A Minibinder for an Actinomycete Helix-Turn-Helix Protein

A leucine sits just past a pair of arginines, where a loop runs into a strand near the end of our target, a helix-turn-helix domain-containing protein from Actinomycetes. Around it lies the site for a 93-residue minibinder. Every structure and binding effect here is predicted, and none is measured.

Here is the target: MAEQQRGRRAIEVGPTGETVAANIKRLRDRRGMTTRQLSGVLERAGRAIPASGITRMEKAERVVTADELTALAAALQVNPSALLLPLKDGPAELIEITGVGQVGAERAWDWMDGEMPIAEIKPGDPTGAILQFQVDARPAGRRLQLGVSDG

And here is the starting binder: KTVTLTDPQRGQKLTLDYDAKKDELRVTIEKFENGKLVAKKEFTIPEAKKKFEAGDEKMIEYIKSELRSFFAKPEAFVKSVLDLLKKNFANSN

Predicted structure:
């Protein structure tokens, strides 16, 4: 028996895409905006997304590109992290992240803020791991700086 | 021996100054706004290496509590404190 194969899109919406979908809906509702009104804001800002496209994004039936993510964050008056992560911060709460799996909510937000690596820090050199992460994740003026002198 | 950890984004500085002859750890926490010192707290922990090697978690929790009460978001400092103390004590000759 041959299974029917249908065409597949190159990328399907994963857990982070579902989070973005939910957050777009939540934030649009909080601002009392219709999808048409949000579409109008995006068009005036130079990155149009039709109202039907926003509806499909909110249902996780359409991917959100990187350019669309930043435009949506600006239009909804939040930062991109507020679209990429759910509003969970409890010490026992877990967040599912595309490409990462399940992680603690505090670790996810610290990672998204550029404070800490997403992977667990091995006990040998925690300070070194944090500093190395920030070299790649932050401009120089926003990095932790370690100084050592012998007297 | 002196170890400093500075977060210029938040204007936060931690200084650990260990005196091996007295086994005393002086901890200085400072807050800066626009490059100017606006708040400073300093305290000394006697018998610091002895307490650390004996597994005295009260010393670590005291430092963490002071960081959390003084800084708005000290988590990177808090997570680094044990490692910096371990390295500082290991080189206390």
């Amino acid at each position: 028996m041959a299974e029917q194969q249908r065409g597949r899109r190159a990328i399907e919406v994963g857990p982070t895409g579902e989070t973005v979908a939910a957050n777009i809906k939540r934030l649009r509702d909080r601002r009392g905006m219709t999808t048409r009104q949000l579409s109008g804001v995006l068009e005036r800002a130079g990155r149009a997304i039709p109202a039907s496209g926003i509806t499909r994004m909110e249902k996780a039936e359409r991917v959100v590109t990187a350019d669309e993510l930043t435009a949506l964050a600006a239009a909804l008056q939040v930062n991109p992290s507020a679209l990429l992560l759910p509003l969970k911060d409890g010490p026992a709460e877990l967040i599912e992240i595309t490409g990462v799996g399940q992680v603690g909510a505090e670790r996810a937000w610290d990672w998204m803020d550029g404070e800490m690596p997403i992977a667990e820090i091995k006990p040998g050199d925690p300070t070194g791991a944090i500093l190395q992460f920030q070299v790649d994740a932050r401009p120089a003026g926003r990095r932790l700086q370690l100084g050592v002198s012998d007297g | 021996k002196t170890v400093t950890l500075t977060d210029p984004q938040r204007g936060q500085k931690l200084t650990l100054d260990y005196d091996a002859k007295k086994d005393e750890l002086r901890v200085t926490i400072e807050k800066f706004e626009n490059g100017k010192l606006v708040a400073k707290k300093e305290f000394t922990i006697p018998e610091a290496k002895k307490k650390f090697e004996a597994g005295d978690e009260k010393m670590i929790e005291y430092i963490k509590s002071e960081l959390r009460s003084f800084f708005a978001k000290p988590e990177a400092f808090v997570k680094s404190v044990l490692d910096l103390l371990k390295k500082n004590f290991a080189n206390s000759n």

That leucine is the target's L144. The binder's first strand pairs with target residues Q145 to S149, the following loop reaches R138 and E115, and the binder's third helix lies across M116, L144, P126 and T127. We compare each mutant with the template, meaning the best design so far. Replacements are always in the binder.

We begin with T6K, in the first strand. Relative to the template, it leaves the predicted association about the same. Threonine and lysine both hydrogen-bond to the target's Q145 through the backbone, which probably explains why the side chain makes little difference. We keep threonine.

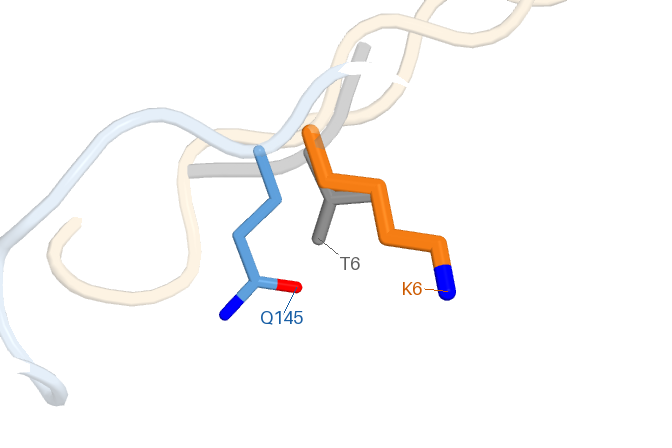
T6K beside target Q145, with the old side chain in gray, the new one in orange and target residues in blue. Each close-up shows one of several predicted models, with close polar atoms joined by dashes; the discussion ignores those that don't recur across predictions.

With K73Y introduced, in a binder loop, the computed affinity holds steady. Neither lysine nor tyrosine makes a lasting contact with the target here. Elsewhere, the binder's P8 shifts from target Q145 to G141, R142 and R143, with no evident benefit. Lysine stays.

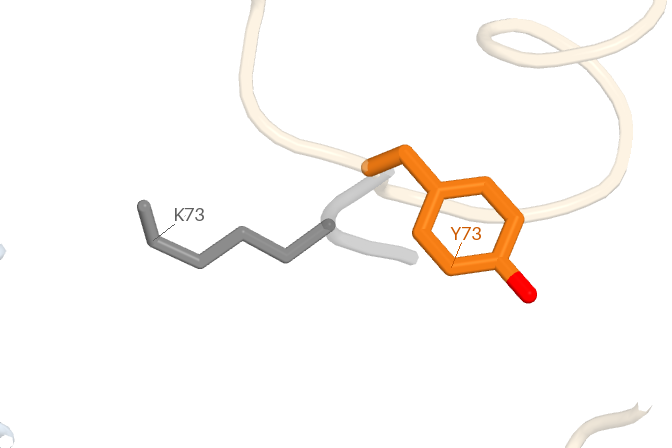
K73Y, with the old binder laid onto the new pose and no target residue near enough to draw.

Once we consider T2S, binding is expected to stay level. Serine lacks threonine's methyl group but makes the same backbone hydrogen bond with the target's S149, so the methyl seems dispensable. The template is unchanged.

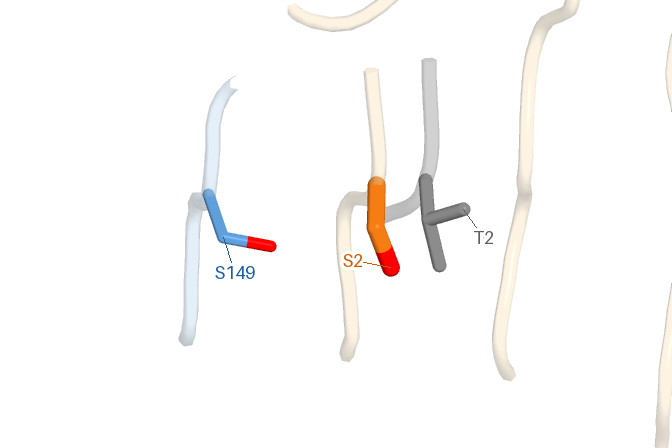
T2S beside target S149.

For K79E, in the third helix, the prediction is a neutral change. Lysine rests against the target's M116, near the like charge of R107. Glutamate removes that apparent repulsion and still touches M116, which suggests that the charge counts for little here. We keep lysine.

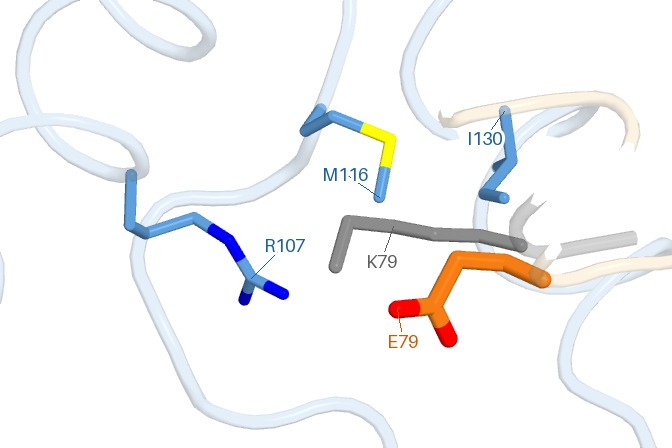
K79E with target R107, M116 and I130.

Provided K1I is present, the binder's modelled grip remains much as it is. Lysine only grazes the target's V148, S149 and D150, and isoleucine does likewise while also brushing G151. Such light contact presumably gives a hydrophobic group little to bury, and we leave it behind.

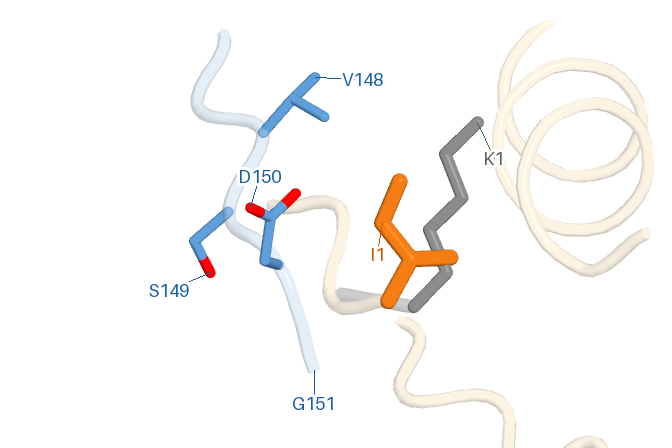
K1I with target V148, S149, D150 and G151.

Following L5E, in the first strand, the complex is predicted to be far less stable. Leucine nestles against the target's L144 and L146, whereas the mutant has no reliable pose from which to read contacts. A carboxylate is costly to bury among leucines, and it may also unsettle the binder's own fold. Leucine stays.

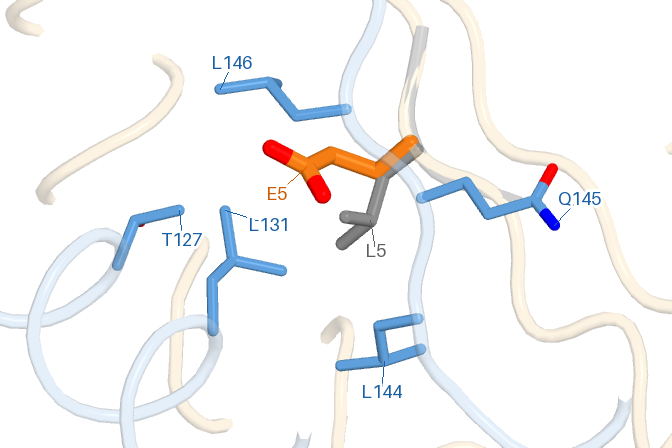
L5E laid onto the earlier design's pose, with target T127, L131, L144, Q145 and L146.

Relative to the template, Q9V strengthens the predicted association. This loop position gives up a hydrogen bond to the target's R138 and leans against R142 instead, while the binder's P8 moves from Q145 to R142 and R143. Arginine has a hydrocarbon stem beneath its charge, and valine plausibly gains more by covering that than glutamine gains from an exposed hydrogen bond. This mutant becomes the template.

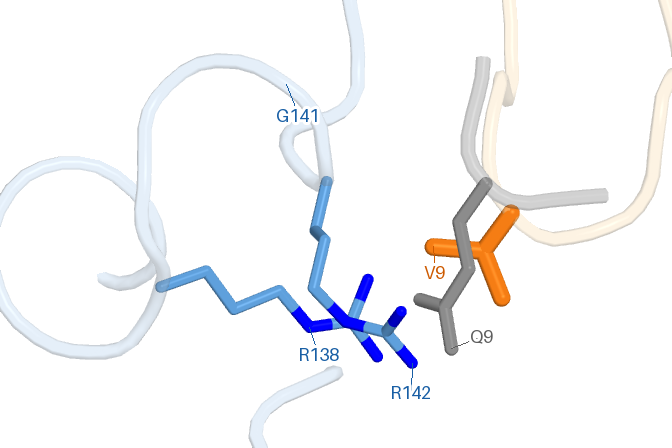
Q9V with target R138, G141 and R142.

With L5Q and L84N introduced together, the computed affinity falls sharply. In the template, L5 meets the target's L144 and L146, and L84, in the third helix, lightly touches T127 and L146. The mutant cannot be placed with confidence. Both replacements put a polar amide in place of leucine, so lost hydrophobic packing is a likely cause, though we cannot divide the blame. We take neither.

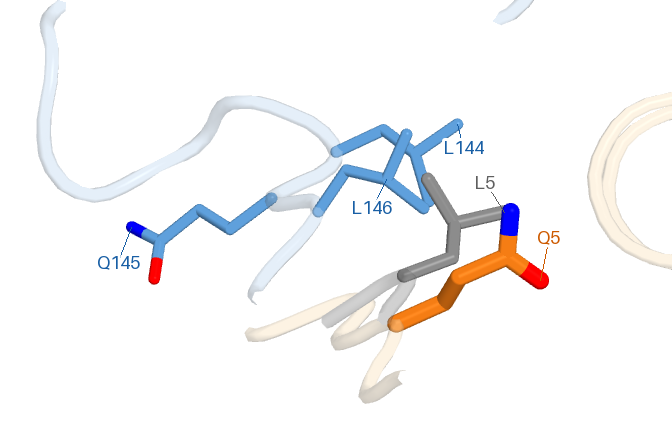
L5Q with target L144, Q145 and L146.

Once P8H and A76I are combined, binding is expected to stay level. Histidine trades proline's contact with the target's R142 and R143 for a hydrogen bond to Q145. In the third helix, alanine scarcely reaches target E115, M116 and L144, while isoleucine presses against these and I130. The binder's K87 also loses its salt bridge to D125. Gains and losses may cancel, and the template stands.

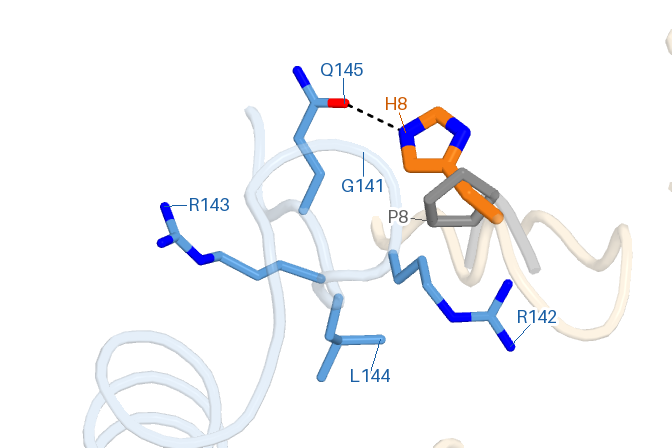
P8H with target G141, R142, R143, L144 and Q145.

For T6I with A76I, the prediction is an improvement. Position 6 keeps its backbone bond to the target's Q145, and position 76 goes from a glancing touch to firm contact with L144, which the binder's D7 no longer touches. Isoleucine suits a strand, and in the helix it offers more hydrophobic surface than alanine. Either could help, but neither is tested alone. Both enter the template.

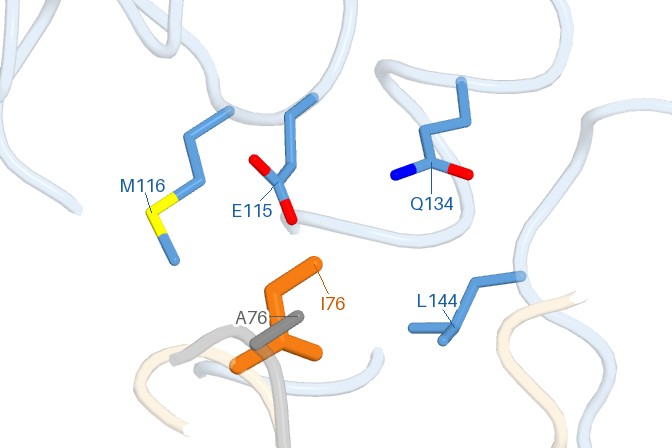
A76I with target E115, M116, Q134 and L144.

Provided K1R and V9I are present, the modelled hold stays about the same. Where lysine only skims the target, arginine lies against V148 and forms a salt bridge with D150. Isoleucine keeps valine's contact with R142 and adds R138. These extra contacts bring no clear gain, perhaps because they are exposed to water, and we adopt neither replacement.

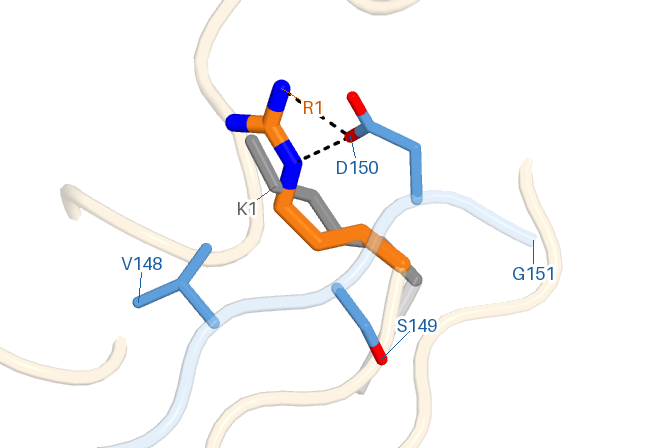
K1R with target V148, S149, D150 and G151.

Following N93T, at the binder's C terminus, the complex is predicted to be equally stable. Neither side chain has a persistent partner on the target. The binder's D83 loses its hydrogen bond to the backbone of T127, at no apparent cost. Asparagine stays.

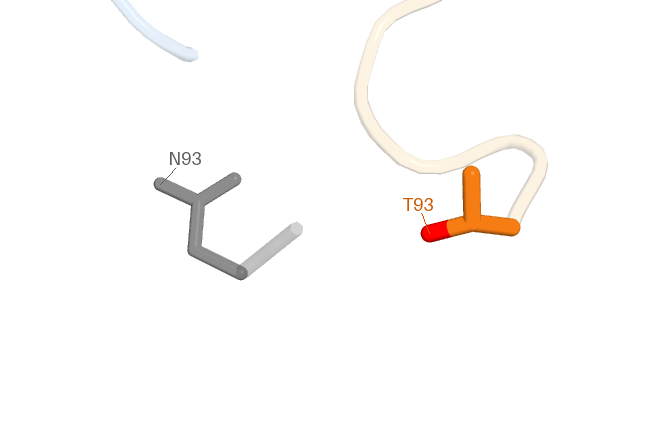
N93T, with the old binder laid onto the new pose and no target residue near enough to draw.

Relative to the template, D7F with E75R weakens the predicted association. Phenylalanine removes a negative charge near the target's E115 and settles against L144. In the third helix, glutamate has no steady partner, while arginine forms salt bridges with target E106 and D110. That all sounds favorable, but the binder's I76 loses contact with L144. Phenylalanine may be displacing it, although the contacts do not settle the cause. We discard the pair.

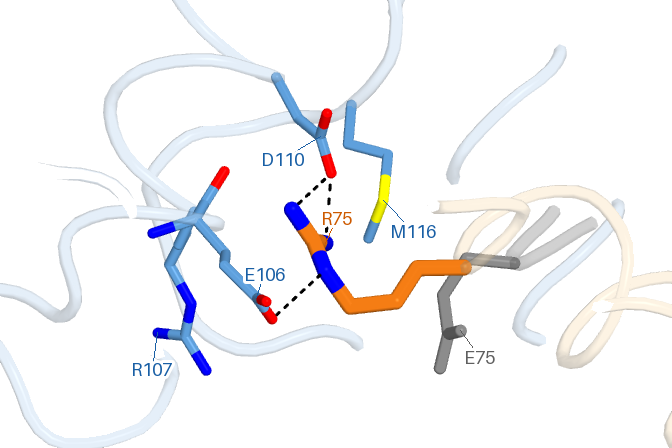
E75R with target E106, R107, D110 and M116.

With K1F and L5D introduced, the computed affinity drops steeply, and no dependable pose emerges. The template's K1 only brushes the target's last few residues, while L5 contacts L144 and L146. We suspect the aspartate, since position 1 tolerates other side chains and glutamate alone at position 5 gives a similar result, but this pair does not isolate it. Neither is kept.

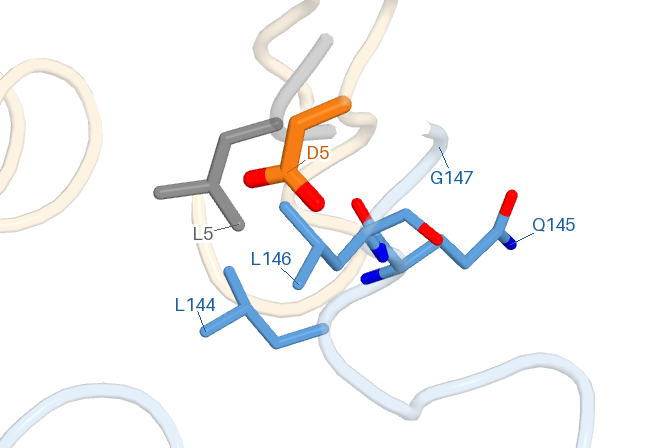
L5D laid onto the earlier design's pose, with target L144, Q145, L146 and G147.

Once we consider S80I, in the third helix, binding is expected to increase. Serine hydrogen-bonds to the target's T127, whereas isoleucine meets I130, and burying these hydrophobic side chains together probably outweighs the lost bond. The interface also adjusts: the binder's K73 gains a salt bridge to E115, D7 returns to L144, and L5 loses its contacts with L144 and L146. We carry S80I into the template.

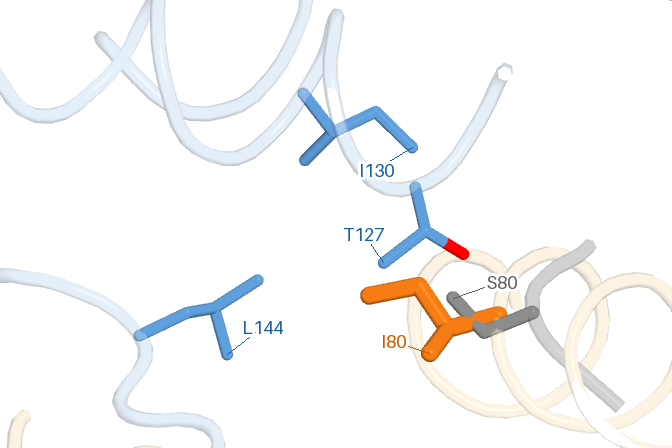
S80I with target T127, I130 and L144.

For I76R, the prediction is a setback. Isoleucine now rests against the target's E115 and M116. Arginine keeps the M116 contact and forms a salt bridge with E115, but the binder's K73 loses its bridges to D110 and E115, and K79 leaves M116. Arginine seems to compete with a neighboring lysine for the same acidic patch. Isoleucine stays.

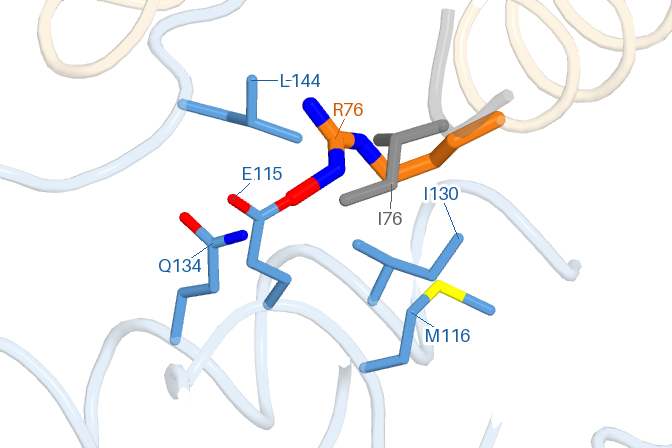
I76R with target E115, M116, I130, Q134 and L144.

The best design is therefore the one carrying T6I, Q9V, A76I and S80I. It is predicted to bind far better than the starting binder, and its interface is modelled with confidence.

Here is its sequence: KTVTLIDPVRGQKLTLDYDAKKDELRVTIEKFENGKLVAKKEFTIPEAKKKFEAGDEKMIEYIKSELRSFFAKPEIFVKIVLDLLKKNFANSN

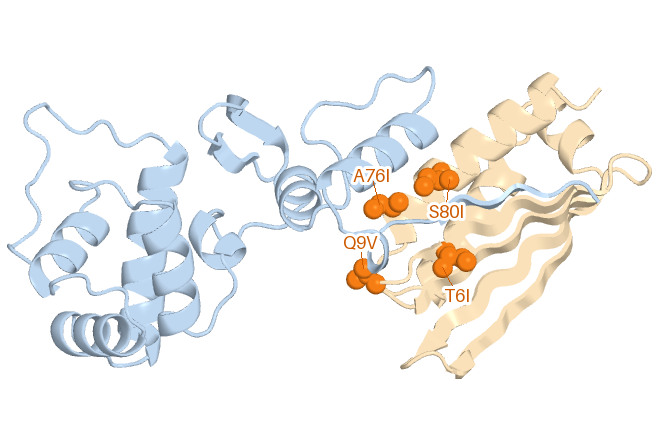
The whole final complex, with the target in pale blue, the binder in pale orange and the side chains that differ from the start as orange spheres.

So what does this target want? The predictions favor a strand whose positions 2, 4 and 6 pair through the backbone with target S149, G147 and Q145. They favor leucine at binder position 5, even though its direct contacts fade in the final model, which may point to a role in supporting the fold. In the loop, they favor P8 and a branched hydrophobic residue at position 9 against the target's R142. On the helix, they favor isoleucine at 80 against I130, and isoleucine at 76 against E115 and M116, the latter adopted together with isoleucine at 6.

Polar contacts complete the modelled interface: binder R10 and K73 pair with target E115, K73 also with D110, and K87 with D125, while D83 hydrogen-bonds to T127. The predictions argue against acidic or polar residues at position 5, arginine at 76, and the combination of D7F and E75R. They show no gain from the replacements tried at either end of the binder. Across these mutants, well-placed hydrophobic side chains accompany every predicted improvement, and adding a salt bridge is no guarantee of one.